Side-chain substitutions in a minibinder designed against Bacillales MutT

The site on DNA mismatch repair protein MutT from Bacillales posed a problem of mixed chemistry. Aromatic and aliphatic side chains lay among many acidic ones, so a binder had to cover nonpolar surface while accommodating charged groups that are costly to remove from water. Substitutions were made in a 76-residue helical minibinder, and each mutant was compared with the baseline, the best design up to that point. All structures and changes in binding described here were computational predictions, not experimental observations.

Target sequence: MEEWRGAAGVCINEKSELLMVLQGAPDERRTWSVPSGGKELNETFEDCCMREIEEETGYKTEIIKKMKVKKRKYEEYNISAEVHYFLVKIIGGTRSIQDPDQLIHGIAWKNVQEIKELELSFPEDREFLIECIMK

Starting binder sequence: NETEENQITIFVRSAAKLAFRRLVAMGKDPKNREEAIELFREEVLKVIEEMGINSEALTELIVKRDMIHIEHVIDN

A model of the two together, with the target as the first chain:
Amino acid sequence: MEEWRGAAGVCINEKSELLMVLQGAPDERRTWSVPSGGKELNETFEDCCMREIEEETGYKTEIIKKMKVKKRKYEEYNISAEVHYFLVKIIGGTRSIQDPDQLIHGIAWKNVQEIKELELSFPEDREFLIECIMK
Amino acid sequence: NETEENQITIFVRSAAKLAFRRLVAMGKDPKNREEAIELFREEVLKVIEEMGINSEALTELIVKRDMIHIEHVIDN
Repeated sequence: MEEWRGAAGVCINEKSELLMVLQGAPDERRTWSVPSGGKELNETFEDCCMREIEEETGYKTEIIKKMKVKKRKYEEYNISAEVHYFLVKIIGGTRSIQDPDQLIHGIAWKNVQEIKELELSFPEDREFLIECIMK
Repeated sequence: NETEENQITIFVRSAAKLAFRRLVAMGKDPKNREEAIELFREEVLKVIEEMGINSEALTELIVKRDMIHIEHVIDN
């Protein structure tokens, strides 16, 4: 069983909205998620989280705290995924789609009502994300 | 299934981004579209290996989706 490691950022603004990205390959259905990606060998999970947020949204962030670690097995692919979720705060940067590869098609702040209806890349995260906003 | 397939590719979707950055940093100047595609393919494979991905099925999935994306970018 191969192990895959990554990080995701939960960023909530003063209006109780969650920073999300719309993603998908050009010929695939597009879905919403928090900014996330795979950890590189020479970085921490925190570094991975901050790097992926900047790459996908243009925002520079700092880690506030770890929220959870999600582990899931994908039996068909013989892989076990480990994703670390961090609460983050924007400290700089400018909203920018990093689009040379055309995988990110939108950046938006979503409220709880929208998140209830959105087509999520990770539907299993819906309740967790709503709870993050409402706490 | 398709949902799980999408979730896995989201985790590794940065392969094409990193490959592109590396090729630019190395100053590669492909002569034509076919050479550009091959350079991207080779670099994407290196990135996948560096992520610790050893499954042929997962590698083929990631390369296929990244290459479709890369071809679209090159053509536009």

In the starting model, the binder's first helix lay across target Trp4, Tyr74, Tyr77, Ile79 and Phe122. Its third helix reached the target loops bearing Pro26 and Asp101 to Leu103.

The mutant Glu5Ser + Gly52Ser ranked worse than the starting design. Binder Glu5, in the first helix, had only grazed target Tyr77, and binder Gly52, in a loop, had only grazed target Glu2. The mutant could not be placed reliably on the target. Such marginal contacts did not explain the result, and the effects of the two substitutions could not be separated.

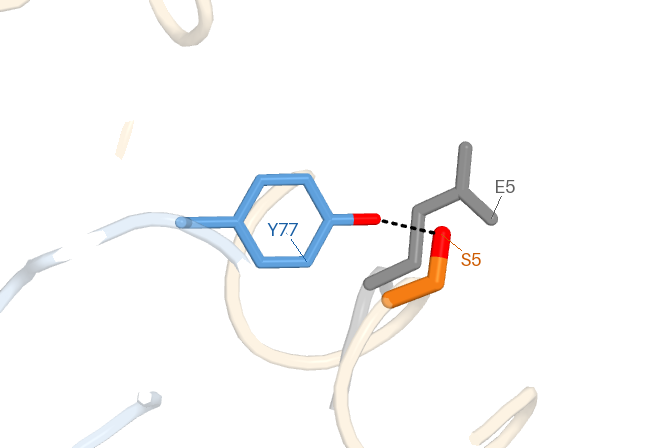
Glu5Ser near target Tyr77, with the old side chain in gray, the new one in orange and target residues in blue. Here and below, any dashes link polar atoms that lie close in one sampled model; the text goes by what most predictions agree on, which may be fewer bonds.

For Ser14Asp, the predicted effect was negative. Binder Ser14, in the first helix, had made no persistent contact, and with aspartate the model found no dependable binding arrangement. The position faced target Trp4, Gly37, Gly38 and Glu52, where a carboxylate might have been poorly solvated and repelled by the glutamate.

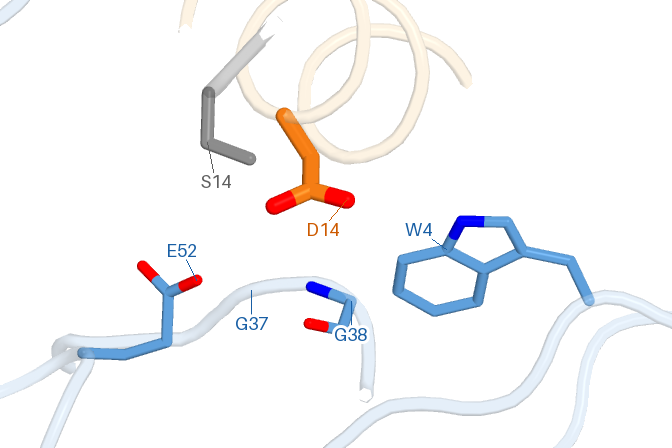
Ser14Asp with target Trp4, Gly37, Gly38 and Glu52.

Phe11Leu ranked about level with the baseline and was not kept. The binder's phenylalanine had rested against target Trp4, Tyr74, Ala81 and Phe122. Leucine lost Ala81 but retained the aromatic partners, and its backbone formed a hydrogen bond with Trp4. This hydrophobic patch apparently accepted an aliphatic side chain about as readily as a ring.

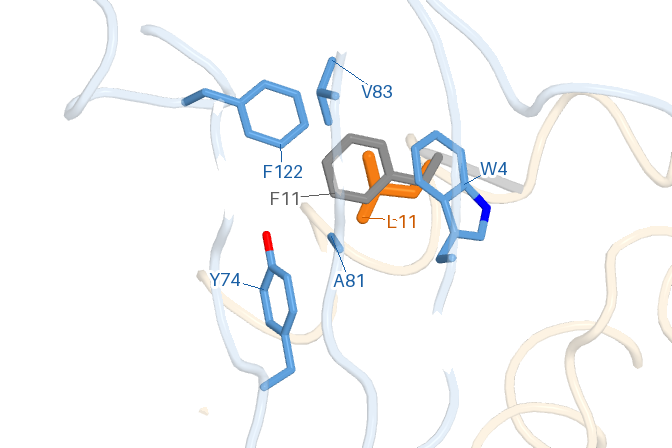
Phe11Leu among target Trp4, Tyr74, Ala81, Val83 and Phe122.

Glu4Arg ranked worse. Near the start of the first helix, binder Glu4 had formed a salt bridge with target Arg72 and lain against target Tyr74. The mutant's placement was uncertain, but reversing the charge presumably exchanged attraction to Arg72 for repulsion.

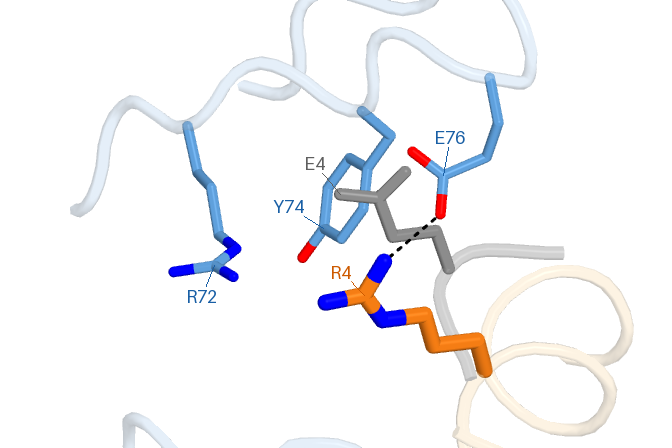
Glu4Arg with target Arg72, Tyr74 and Glu76.

The predicted effect of Leu18Gly was strongly positive, and this mutant became the baseline. Binder Leu18, in the first helix, had pressed against target Glu40, whereas glycine made no lasting contact. The binder settled into a different position, gaining hydrogen bonds from its Glu5 to target Tyr77 and from its Ser14 to the backbone of target Gly38, and a salt bridge from its Lys17 to target Asp101. Binder Arg21 lost its salt bridge with target Glu55. Glycine usually destabilizes a helix, so the benefit probably came from removing a bulky nonpolar group that had met a charged residue and hindered a better fit.

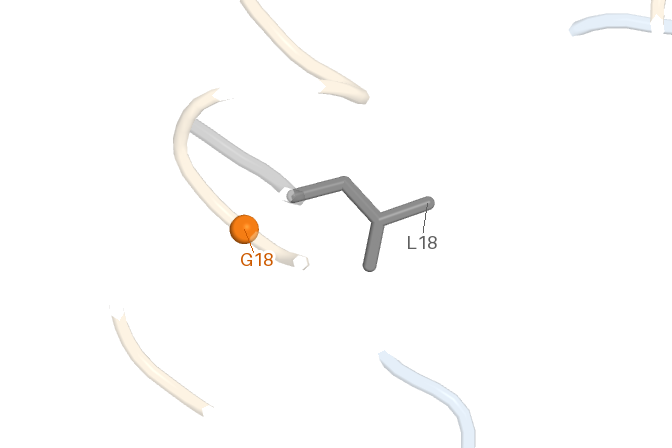
Leu18Gly, with the old binder laid onto the new pose and no target residue close enough to be drawn.

Gln7Asn ranked below the new baseline. Binder Gln7, in the first helix, had hydrogen-bonded to target Arg72, Tyr74 and Glu124 and to the backbone of Ser121, while lying against Tyr74 and Phe122. Asparagine retained bonds to Arg72 and, through its own backbone, Tyr74, but lost Ser121, Phe122 and Glu124. The binder also moved, and its Glu4 no longer paired with target Arg72. The same amide on a chain one methylene shorter seemed unable to span the site.

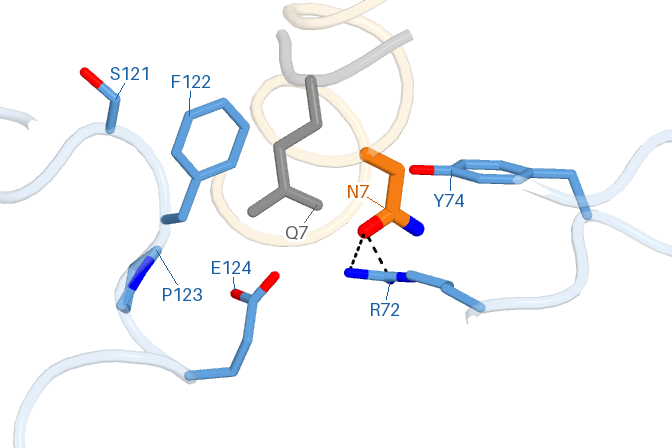
Gln7Asn with target Arg72, Tyr74, Ser121, Phe122, Pro123 and Glu124.

His69Phe ranked better and was carried forward alongside Leu18Gly. In the third helix, binder His69 had touched target Ala25 and Leu103 and hydrogen-bonded to the backbone of target Asp101. Phenylalanine gave up that bond and lay against all three residues. A larger, nonpolar ring probably suited the alanine and leucine well enough to outweigh the loss.

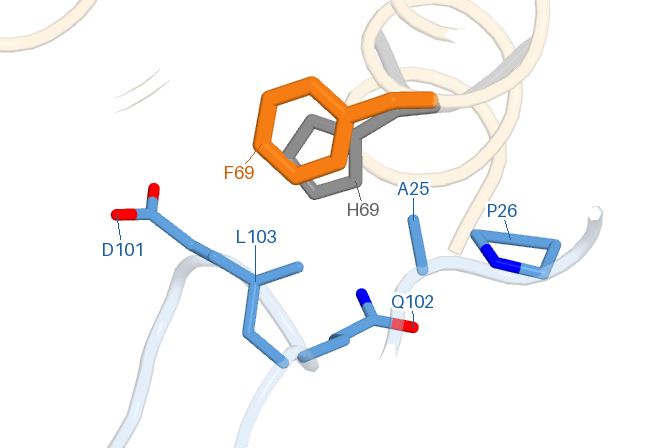
His69Phe with target Ala25, Pro26, Asp101, Gln102 and Leu103.

At the same position, Phe69Asn had a negative predicted effect. Asparagine restored the hydrogen bond to the backbone of target Asp101 and still touched Ala25, but it no longer reached Leu103. Both polar residues tried here thus made the bond and ranked below phenylalanine, suggesting that nonpolar coverage mattered more.

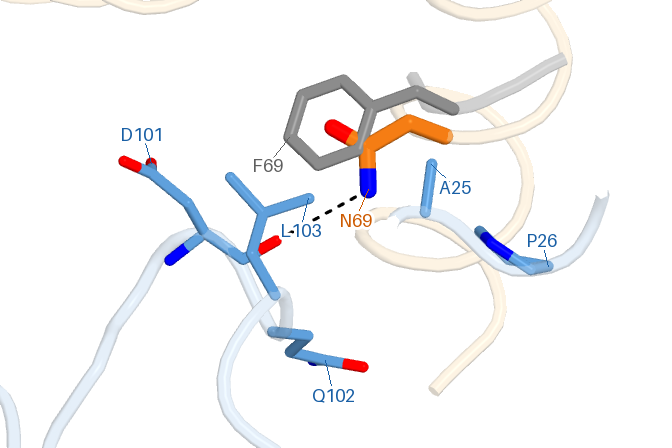
Phe69Asn with target Ala25, Pro26, Asp101, Gln102 and Leu103.

The mutant Gln7Tyr + Arg13Leu ranked far worse. Besides the hydrogen-bond network of binder Gln7, the baseline had used binder Arg13, further along the first helix, for a salt bridge with target Glu28 and contact with target Leu103. No trustworthy complex was obtained for the mutant. Tyrosine may have been too bulky for the glutamine's site, and leucine could not form a salt bridge, but the share of each in the loss was unknown.

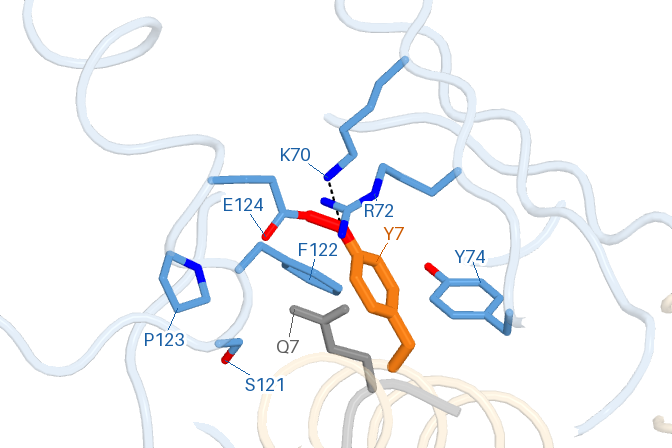
Gln7Tyr with target Lys70, Arg72, Tyr74, Ser121, Phe122, Pro123 and Glu124.

Lys64Gly also ranked worse. Binder Lys64, in the third helix, had only brushed target Asp27, and glycine kept no contact there. Elsewhere, binder Ile10 gained contact with target Phe122 while binder Glu5 ceased to rest against target Tyr77. These small changes offered no clear explanation, although a less stable helix or the loss of positive charge near an acidic loop could have contributed.

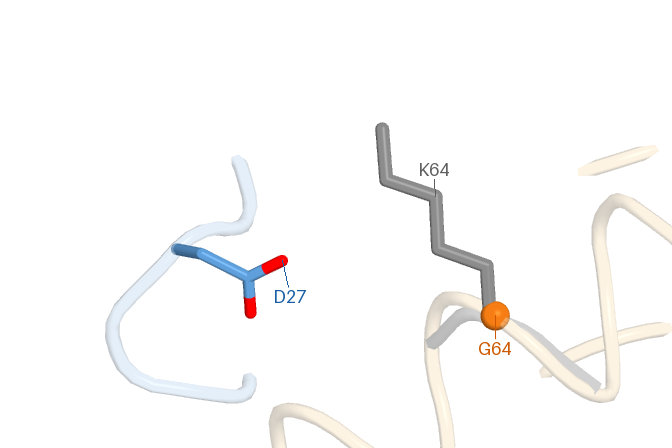
Lys64Gly near target Asp27.

For Thr3Gln + Ser14Trp, both in the first helix, the predicted effect was negative. Glutamine touched target Pro123, as threonine had. Tryptophan extended the serine's contact with target Trp4 to include Gln23, Ser36, Gly37 and Phe122. The broader contact did not translate into a better rank, possibly because the indole crowded the site, though neither substitution was tested alone.

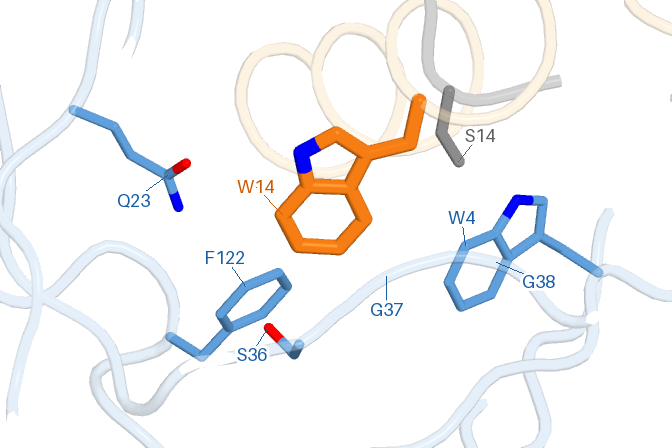
Ser14Trp with target Trp4, Gln23, Ser36, Gly37, Gly38 and Phe122.

Met51Trp left the ranking essentially unchanged and was set aside. Binder Met51, in the second helix, had touched target Ile79, and tryptophan added target Glu2 and Trp4. Meanwhile, binder Phe11 lost its backbone hydrogen bond to Trp4, and binder Glu5 lost its nonpolar contact with target Tyr77. The gains and losses may have cancelled.

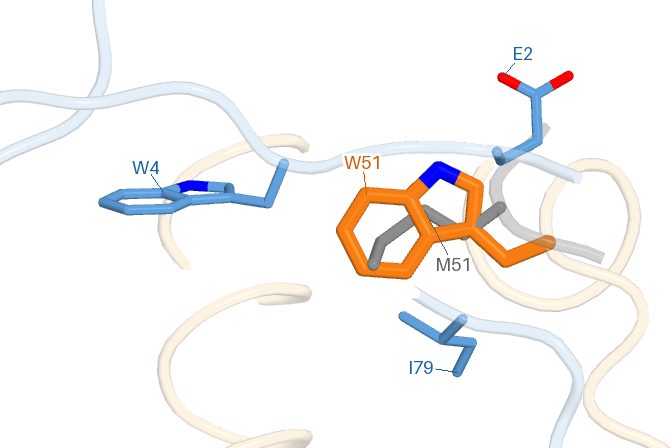
Met51Trp with target Glu2, Trp4 and Ile79.

Ile8Met had a strongly negative predicted effect. Both side chains at this first-helix position lay against target Tyr74, Tyr77 and Ile79, so the direct partners did not account for the loss. Binder Glu5, however, disengaged from target Tyr77, and binder Lys17 lost its salt bridge with target Asp101. Compact, branched isoleucine may have seated the helix more precisely than the longer, flexible methionine.

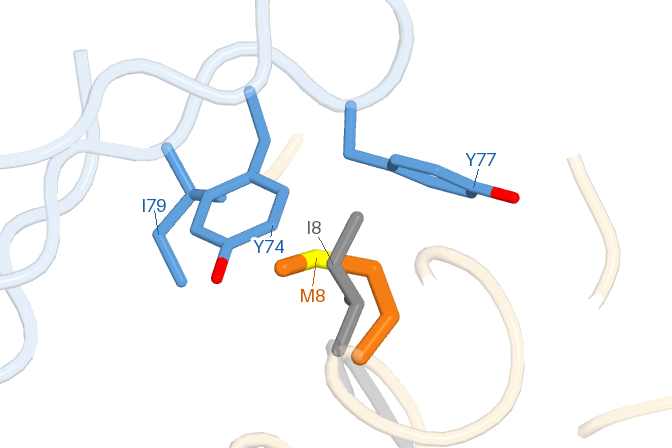
Ile8Met with target Tyr74, Tyr77 and Ile79.

Phe11Glu ranked far below the baseline. Glutamate kept contact with target Trp4 and touched Gly37, but abandoned Tyr74, Ala81 and Phe122 and came near the negative charge of target Glu52. The binder was displaced, and its Gln7 lost the hydrogen bond to target Tyr74. Given the earlier tolerance of leucine, the likely cause was the introduction of charge into a hydrophobic patch, more than the removal of the ring.

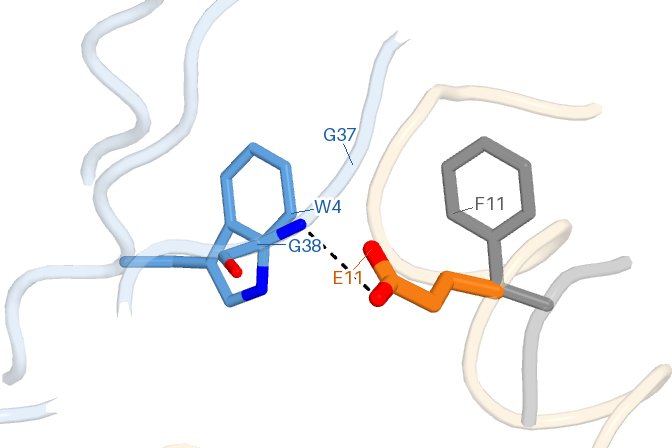
Phe11Glu with target Trp4, Gly37 and Gly38, the old binder laid onto the new pose.

The predicted effect of Phe11Leu + Asn32Tyr was positive, and both substitutions entered the baseline. Leucine preserved the side-chain contact and backbone hydrogen bond with target Trp4 but released Tyr74, Ala81 and Phe122. Binder Ile10 now met Phe122, and binder Lys17 gained a salt bridge with target Glu52, although it also approached target Arg51. Binder Glu5 lost target Tyr77, and binder Gln7 lost its bond to target Arg72. Neither asparagine nor tyrosine at binder loop position 32 engaged the target consistently. Phe11Leu alone had been neutral, but on an earlier baseline, so the gain could not be assigned to either substitution.

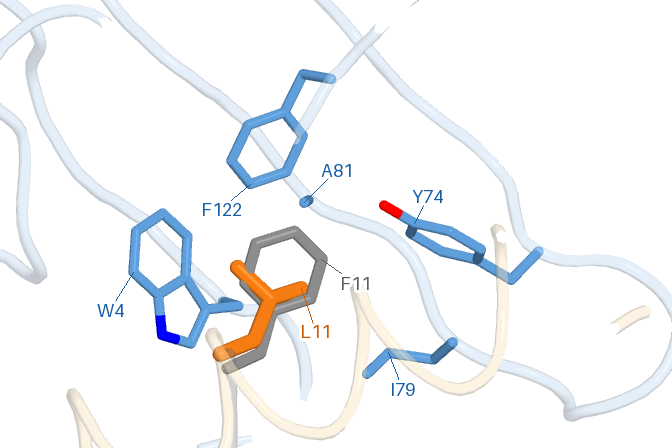
Phe11Leu with target Trp4, Tyr74, Ile79, Ala81 and Phe122.

Phe20Arg + Asn54Ser made no appreciable difference to the ranking and was not retained. Binder Phe20, in the first helix, had lain against target Asp101, and arginine replaced that contact with a salt bridge. At binder loop position 54, both residues only skimmed the target near Tyr77. The new ion pair may have done little more than repay the cost of desolvating its charges, although the two substitutions were not separated.

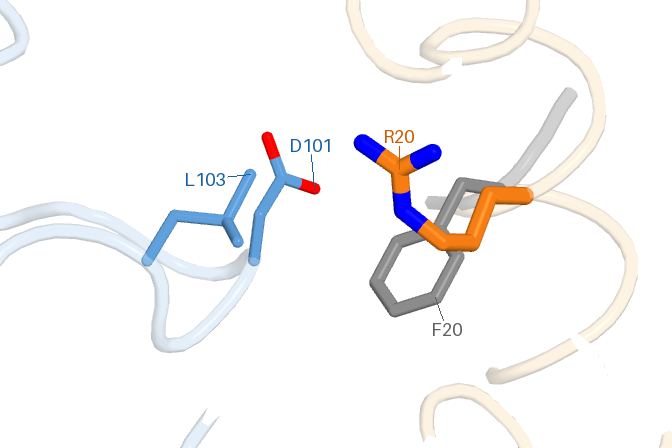
Phe20Arg with target Asp101 and Leu103.

The best design overall therefore carried Phe11Leu + Leu18Gly + Asn32Tyr + His69Phe. It ranked far better than the starting design, and its interface was predicted with confidence.

Final binder sequence: NETEENQITILVRSAAKGAFRRLVAMGKDPKYREEAIELFREEVLKVIEEMGINSEALTELIVKRDMIFIEHVIDN

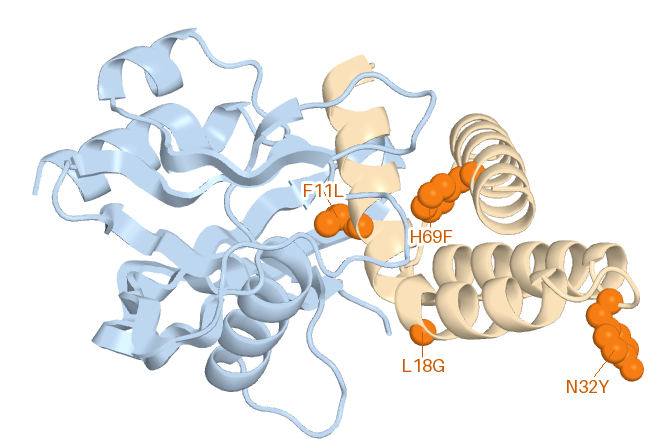
The final complex, with the target in pale blue, the binder in pale orange and side chains that differ from the start as orange spheres.

Taken together, the predictions favored an interface carried by the binder's first helix. They favored an acidic residue at position 4 for target Arg72, glutamine at 7 to reach from target Tyr74 to Ser121 and Glu124, isoleucine at 8 against target Tyr74, Tyr77 and Ile79, and leucine or phenylalanine at 11 against target Trp4. Small residues were preferred further along, with serine retained at 14 and glycine in place of leucine at 18. In the third helix, a nonpolar ring at 69 best covered target Ala25 and Leu103. Binder Arg13, Lys17 and Arg21 paired with the acidic target residues Glu28, Glu52, Glu55 and Asp101 in the final model, although none was tested individually. The predictions disfavored carboxylates at binder positions 11 and 14, positive charge at 4, a shorter amide at 7, methionine at 8, glycine at 64 and polar residues at 69, and they gave no support to adding bulk merely to touch more of the target.